User: The target is holo-[acyl-carrier-protein] synthase from an unclassified Candidatus Omnitrophota organism: MKILQGIDLVKISRMEAAIKRGGKRFLERVFSKAERKYCSGKRMMFEHYAARFAAKEALIKATGIRLKKGQRLAEIEVRHEKTGKPFLSLTTAMRRAARLDARDRVELSIAHEREYAIANVVIVKPR

The starting binder is a nanobody: QVQLQESGGGLVQAGGSLRLSCAASGSDNPFYRWDWDRQAPGKQRELVATIRILSSPEYADSVKGRFTISRDNAKNTVYLQMNSLKPEDTAVYYCNALDIFPRGDPEEYWGQGTQVTVSS

The predicted pose of the binder on its target:
């Protein structure tokens, strides 16, 4: 059994500034259509965007993947179970790049407080 | 056309300091990620430090506590402050940038490198 983990902290005001500066192009490059629809419907939209960005970054840290040309952050998608619990969904290409197979468990936890959003990713590789 | 140019390399005695810079021309937008890599003679290129937009920096274990990566988005420039240099830090240092905002797919750019030599 091998355990990988990554954590990332995002200042919400910096996410807000990035969205205002980069507009639609920034949003489309970083967030999937579903993520944008979800976050933009929230009263506290920048908290939700910051949390999703932190989740993607936490996965990158946990897997050690070094993103290359042609790869997009939107391929690491935060989705929700019917209960509202968030989880990570990766495209097939991104799973292969991250060396994640079907038996690997990817667990996500998100929290945010006033100024920051934080995400933790734990990956269990049973072998 | 994006081009990266490193500067600040040179010869320094062990225990000394150097500050590397890498400036980008041909792009007005901040990059998603800047990396510093190094390659010593006869060895593989290795990642030394990385800084991604909106995230804290990360470092190779061999340089933690001695090296600091930082960025200045207004100048489209990344820096590497190297303190407490050791002879094993001798290498060609390369900057790398990943742009996720071009009209097409994400693009990656490399500089030509700058020599750092640390004498004992």
């Amino acid at each position: 059994m091998k355990i990988l983990q990554g954590i990332d902290l995002v200042k919400i005001s910096r996410m807000e500034a990035a969205i205002k500066r980069g507009g639609k192009r920034f949003l489309e490059r970083v967030f999937s259509k579903a993520e944008r629809k979800y976050c933009s419907g929230k009263r506290m939209m920048f908290e939700h965007y910051a949390a999703r960005f932190a989740a993607k970054e936490a996965l990158i840290k946990a897997t050690g993947i070094r993103l290359k040309k042609g790869q997009r952050l939107a391929e690491i998608e935060v989705r929700h179970e019917k209960t509202g619990k968030p989880f990570l969904s990766l495209t097939t290409a991104m799973r292969r790049a991250a060396r994640l197979d079907a038996r690997d468990r990817v667990e996500l936890s998100i929290a945010h407080e006033r100024e920051y959003a934080i995400a933790n990713v734990v990956i269990v590789k049973p072998r | 056309q994006v081009q990266l140019q490193e500067s600040g390399g040179g010869l320094v005695q062990a225990g000394g300091s150097l500050r590397l810079s890498c400036a980008a021309s041909g792009s007005d937008n901040p990059f998603y990620r800047w990396d510093w890599d190094r390659q010593a003679p006869g060895k593989q290129r290795e990642l030394v430090a990385t800084i991604r937009i909106l995230s804290s920096p990360e470092y190779a274990d061999s340089v933690k506590g001695r090296f600091t990566i930082s960025r200045d988005n207004a100048k489209n420039t990344v820096y590497l402050q190297m303190n407490s240099l050791k002879p094993e830090d001798t290498a060609v240092y390369y900057c790398n940038a990943l742009d996720i905002f071009p009209r097409g797919d994400p693009e990656e750019y490399w500089g030509q490198g700058t020599q750092v030599t640390v004498s004992s």

How does it sit?

Reply: All structures and outcomes here are computed, not measured. Numbering is sequential along each chain, with no antibody scheme.

The binder's Tyr32, Arg52 and Ser55 converge on Glu57 in a target helix, while its Leu54 lies against target Arg14, Met15 and Phe53. Binder Asp35 and Asp37 pair with target Arg66. CDR3 spans the target's helical Phe26 and Arg29 and its loop from Leu67 to Arg72.

User: What would you expect from a trial giving the binder lysine in place of Arg33, tyrosine in place of Arg52 and threonine in place of Glu107?

Reply: Expect far weaker binding, with no reliable pose. Tyrosine cannot reproduce Arg52's salt bridge to target Glu57, one plausible cause. The starting design remains the incumbent, the best so far.

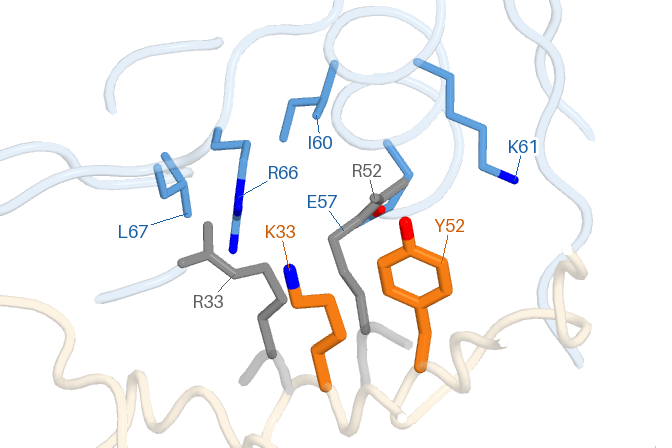
Binder Tyr52 and Lys33 near target Glu57 and Arg66, with old side chains gray, new ones orange and target residues blue. Here and below, any dashes link polar atoms that lie close in one sampled model; the discussion ignores those that don't recur across predictions.

User: Would glutamate in place of Pro30 and glutamine in place of Ile100 disrupt binding?

Reply: No, predicted binding improves, and both substitutions carry forward. In CDR1, Pro30 has no steady contact, whereas glutamate pairs with target Arg21. In CDR3, Ile100 only grazes the surface, whereas glutamine's amide hydrogen-bonds to the backbone of target Gln71 and Leu73.

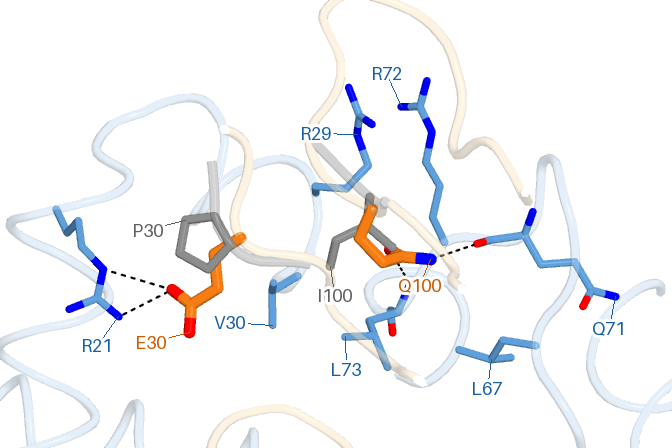
Binder Gln100 and Glu30 with target Arg21, Gln71 and Leu73.

User: How would binding shift with arginine in place of Glu30, aspartate in place of Ser55 and leucine in place of Gly104?

Reply: It is predicted to weaken sharply, leaving the pose uncertain. Repulsion may contribute: arginine would face target Arg21, and aspartate target Glu57, serine's hydrogen-bond partner.

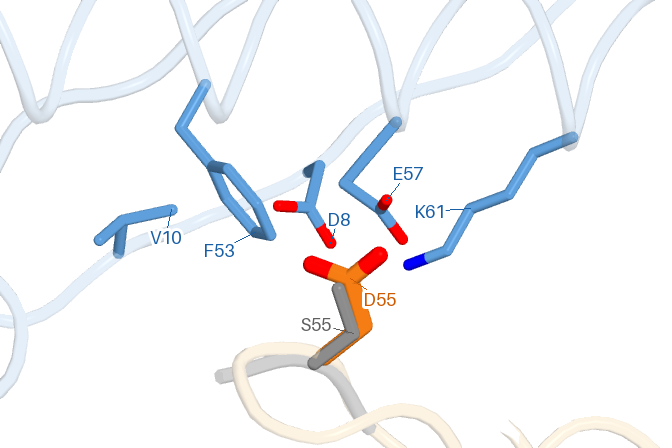
Binder Asp55, overlaid on the earlier pose, with target Asp8 and Glu57.

User: Is asparagine in place of Tyr32, with methionine in place of Leu54, deleterious?

Reply: Yes, severely so in the prediction, which yields no settled pose. Asparagine may be too short to replace tyrosine against target Glu57 and Leu73, and methionine may fit leucine's patch poorly.

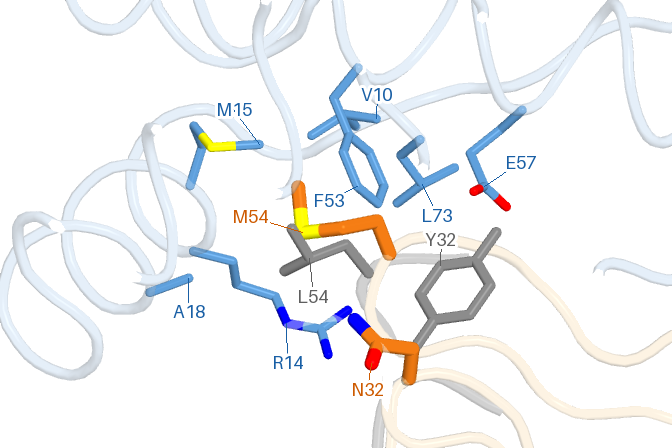
Binder Met54 and Asn32, overlaid on the earlier pose, with target Phe53 and Glu57.

User: Where does lysine in place of Arg52, with valine in place of Leu54, stand against the incumbent?

Reply: Far behind in predicted binding, without a dependable pose. Both CDR2 substitutions keep their chemical class but shorten the side chain, so reach toward target Glu57 and Phe53 may matter.

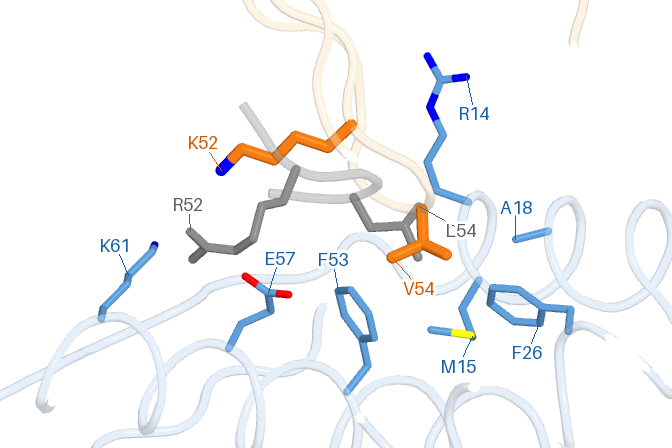
Binder Val54 and Lys52 with target Phe53 and Glu57.

User: What would you expect from phenylalanine in place of Tyr32, serine in place of Asp35 and methionine in place of Ile53?

Reply: Expect much weaker binding and no clear pose. Losing the hydroxyl that bonds to target Glu57, or a charge that pairs with target Arg66, could be responsible.

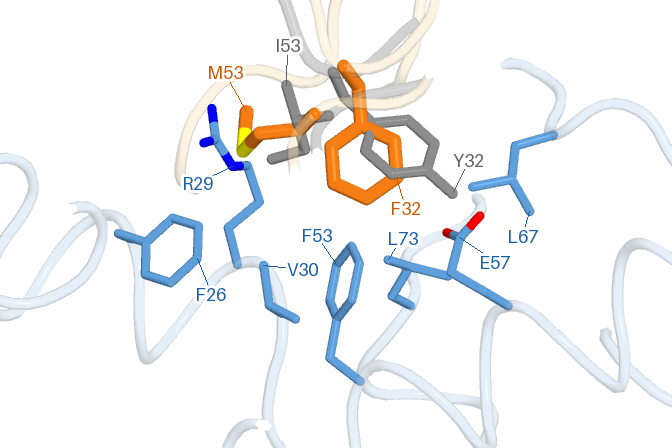
Binder Phe32 and Met53 with target Phe53 and Glu57.

User: Would leucine in place of Ile53, valine in place of Ser55 and glutamate in place of Asp105 disrupt binding?

Reply: No, they enhance modelled binding and join the incumbent. Position 53 shifts its packing from target Phe53 to Phe26, valine trades a hydrogen bond for packing against target Asp8 and Glu57, and glutamate keeps the bridge to target Arg72. Binder Arg52 loses its packing against target Glu57 but also its closeness to target Lys61, perhaps easing repulsion.

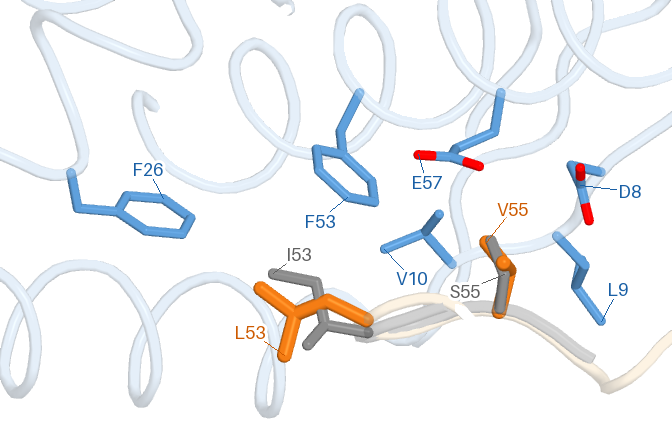
Binder Val55 and Leu53 with target Asp8, Phe26 and Glu57.

User: How would binding shift with threonine in place of Val55 and leucine in place of Pro106?

Reply: Computed binding weakens greatly. Threonine loses target Asp8, and leucine packs against target Leu67 and Gln71 instead of Gly70 through Arg72. Despite some new contacts elsewhere, binder Gln100 loses its bonds to target Gln71 and Leu73, and binder Phe101 leaves target Phe26, suggesting that CDR3 is displaced.

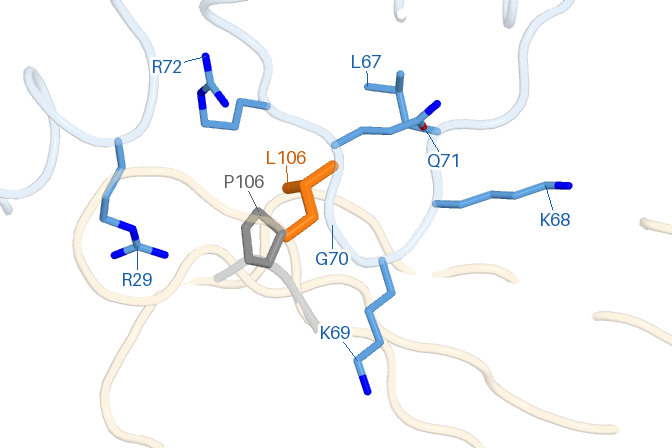
Binder Leu106 with target Leu67, Gly70 and Gln71.

User: Are glutamine in place of Glu30, phenylalanine in place of Gly104 and tyrosine in place of Pro106 deleterious?

Reply: Yes, predicted binding falls steeply, and no trustworthy pose emerges. The charge pairing with target Arg21 disappears, and two aromatic rings may crowd CDR3.

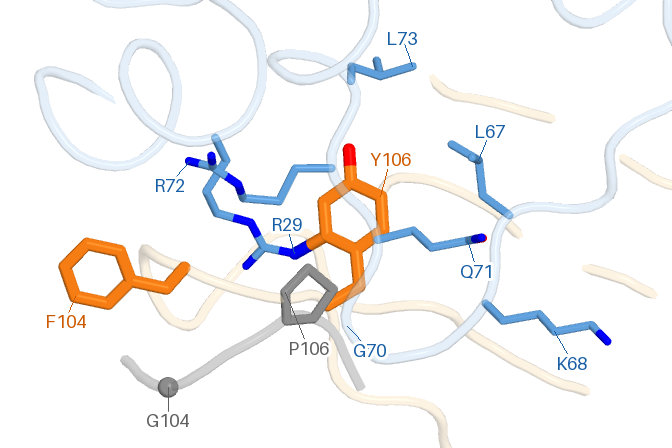
Binder Tyr106 and Phe104 with target Arg29 and Gly70.

User: Where does histidine in place of Tyr32, with tyrosine in place of Gln100, stand?

Reply: Far behind the incumbent, as modelled, with its placement unresolved. Histidine may not reach target Glu57, and tyrosine probably cannot mimic glutamine's bonds to the target backbone.

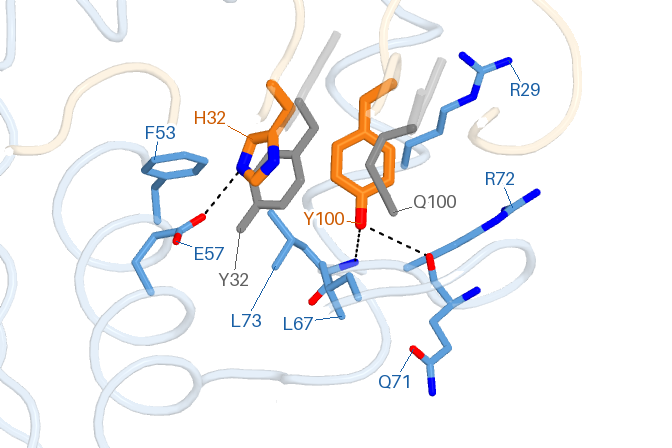
Binder Tyr100 and His32 with target Glu57, Gln71 and Leu73.

User: What would you expect from threonine in place of Pro102 and glutamate in place of Arg103?

Reply: Expect stronger binding, making this the incumbent. Arg103 lies against the like-charged target Arg25, whereas glutamate forms a salt bridge there and a backbone hydrogen bond to target Arg29. Threonine keeps proline's backbone bond to that same Arg29. Charge reversal is a plausible explanation, though this trial does not isolate it.

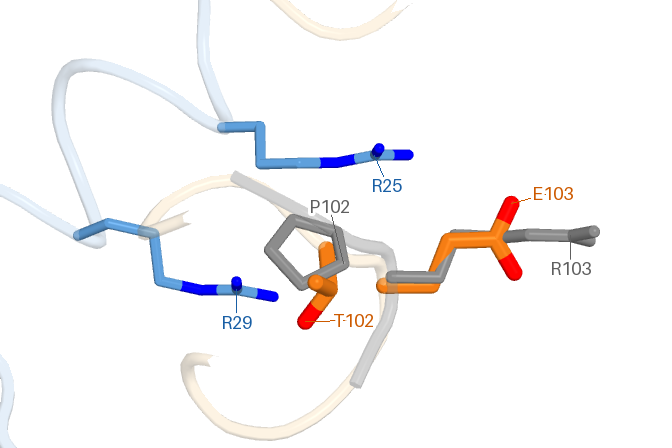
Binder Glu103 and Thr102 with target Arg25 and Arg29.

User: Would histidine in place of Val55 and glutamine in place of Gly104 disrupt binding?

Reply: Yes, predicted binding weakens. Histidine adds a hydrogen bond to target Asp8 and glutamine a backbone bond to target Arg29, while binder Glu58 loses packing against target Lys61. These contacts do not clearly explain the decline.

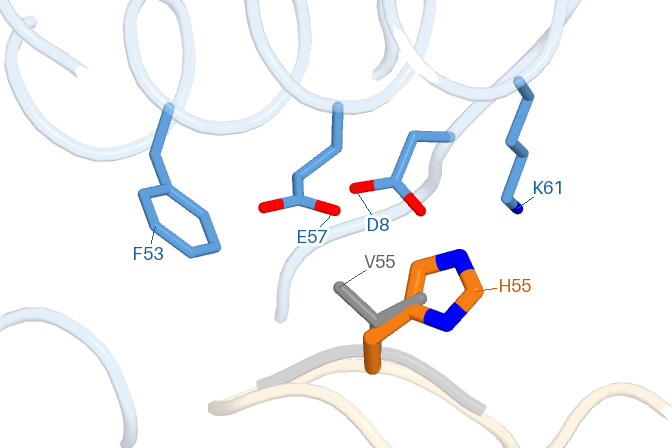
Binder His55 with target Asp8, Glu57 and Lys61.

User: How would binding shift with arginine in place of Tyr32 and asparagine in place of Arg52?

Reply: It is expected to drop sharply, with no convincing pose. Target Glu57 loses its existing hydrogen-bond and salt-bridge partners, and the new arginine apparently cannot compensate.

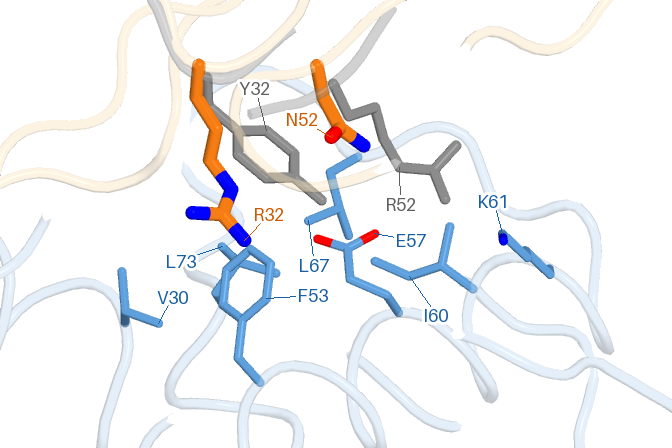
Binder Arg32 and Asn52, overlaid on the earlier pose, with target Glu57 and Lys61.

User: Are leucine in place of Arg52, histidine in place of Leu98 and arginine in place of Pro106 deleterious?

Reply: Yes, modelled binding is far worse and the pose undetermined. Leucine cannot bridge to target Glu57, histidine may disturb packing against target Leu67 and Lys68, and arginine brings positive charge toward a basic loop.

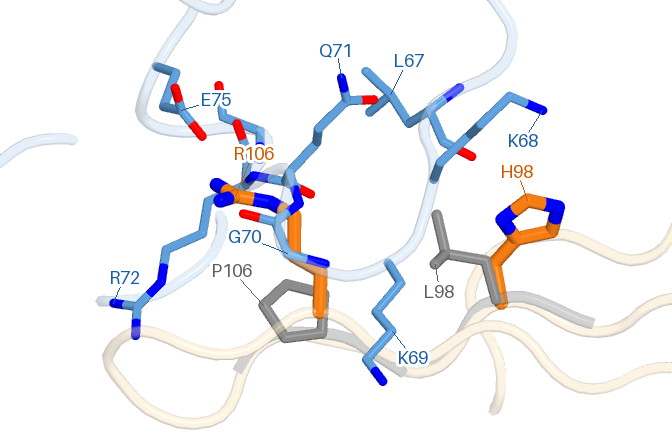
Binder Arg106 and His98, overlaid on the earlier pose, with target Leu67 and Arg72.

User: Where does glutamine in place of Pro106, with tyrosine in place of Glu108, stand?

Reply: Far behind the incumbent in the prediction, lacking a reliable pose. Proline's rigidity may hold CDR3 against target Gly70, and glutamate probably suits target Lys69 better than tyrosine does.

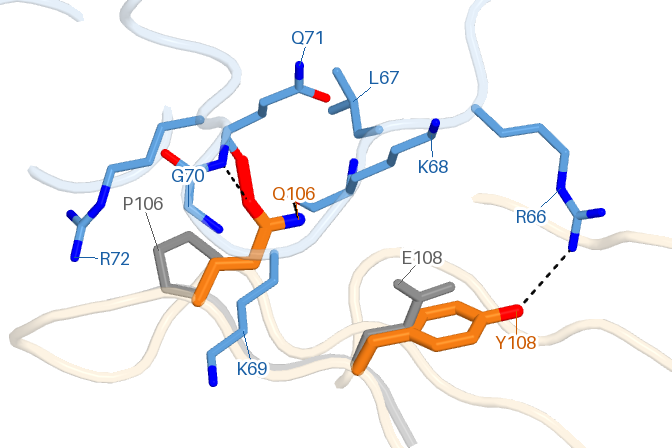
Binder Gln106 and Tyr108 with target Lys69 and Gly70.

User: What would you expect from glycine in place of Arg33 and arginine in place of Gly104?

Reply: Expect far weaker binding and an uncertain pose. Glycine removes the side chain that bonds to target Leu67's backbone, and the new arginine may be repelled by target Arg29 and Arg72.

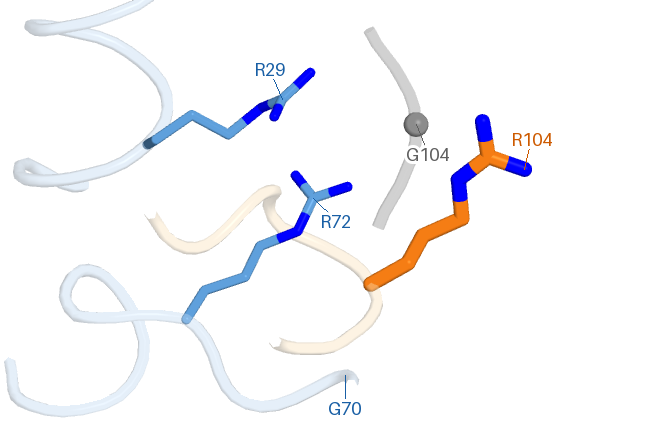
Binder Arg104, overlaid on the earlier pose, with target Arg29 and Arg72.

User: Would glutamine in place of Glu58, glutamate in place of Leu98 and leucine in place of Gln100 disrupt binding?

Reply: Yes, predicted binding suffers badly, and no pose is clear. Likely costs include the salt bridge to target Lys61, nonpolar packing against target Leu67 and hydrogen bonds to the target backbone, respectively.

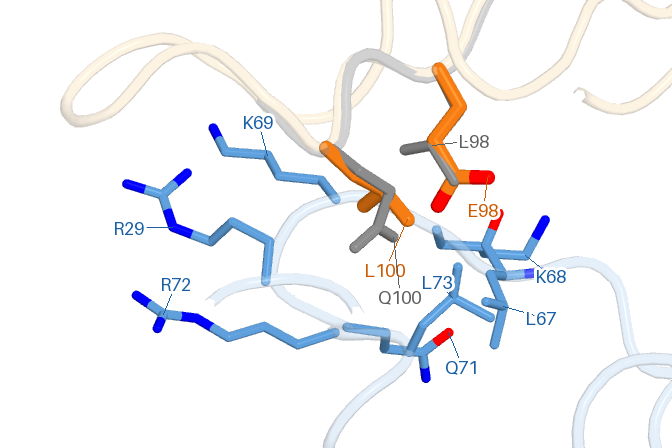
Binder Leu100 and Glu98, overlaid on the earlier pose, with target Leu67 and Leu73.

User: How would binding shift with isoleucine in place of Gln100 and proline in place of Thr102?

Reply: It is predicted to weaken. Proline keeps the backbone bond to target Arg29, while isoleucine still touches target Leu73 but loses the hydrogen bonds to that residue and target Gln71. This suggests the amide matters, although both positions revert together.

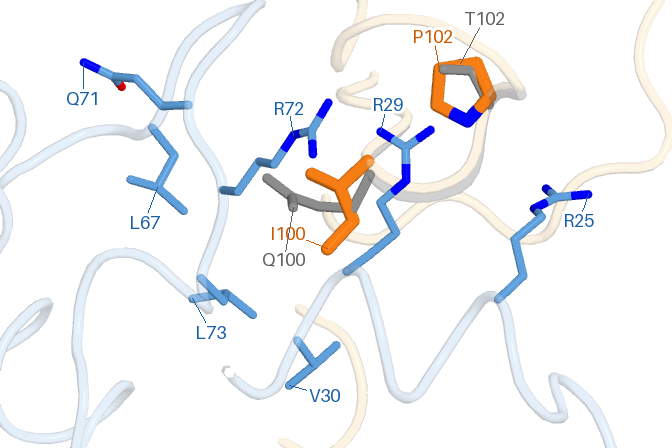
Binder Ile100 and Pro102 with target Arg29, Gln71 and Leu73.

User: Which design is best overall, and what does this target want?

Reply: The best, predicted to bind far better than the start, is: QVQLQESGGGLVQAGGSLRLSCAASGSDNEFYRWDWDRQAPGKQRELVATIRLLVSPEYADSVKGRFTISRDNAKNTVYLQMNSLKPEDTAVYYCNALDQFTEGEPEEYWGQGTQVTVSS

It carries Glu30, Leu53, Val55, Gln100, Thr102, Glu103 and Glu105.

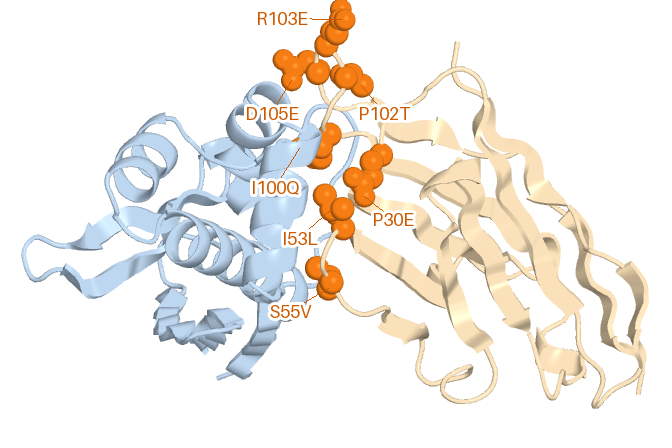
The final complex, target pale blue and binder pale orange, with side chains that differ from the start as orange spheres.

The predictions favor acidic side chains facing this basic surface: binder positions 30, 58, 103 and 105 pair with target Arg21, Lys61, Arg25 and Arg72, respectively, and positions 35 and 37 with target Arg66. The acidic target Glu57 instead takes binder Tyr32 and Arg52.

They also favor nonpolar packing from binder Leu54, Leu98 and Phe101, hydrogen bonds to the target backbone from binder Arg33 and Gln100, and a CDR3 retaining Gly104 and Pro106.

They argue against adding like charges near charged target residues, enlarging position 104, or replacing binder Tyr32, Arg52 or Pro106. Because every trial combines substitutions, these individual preferences remain inferences.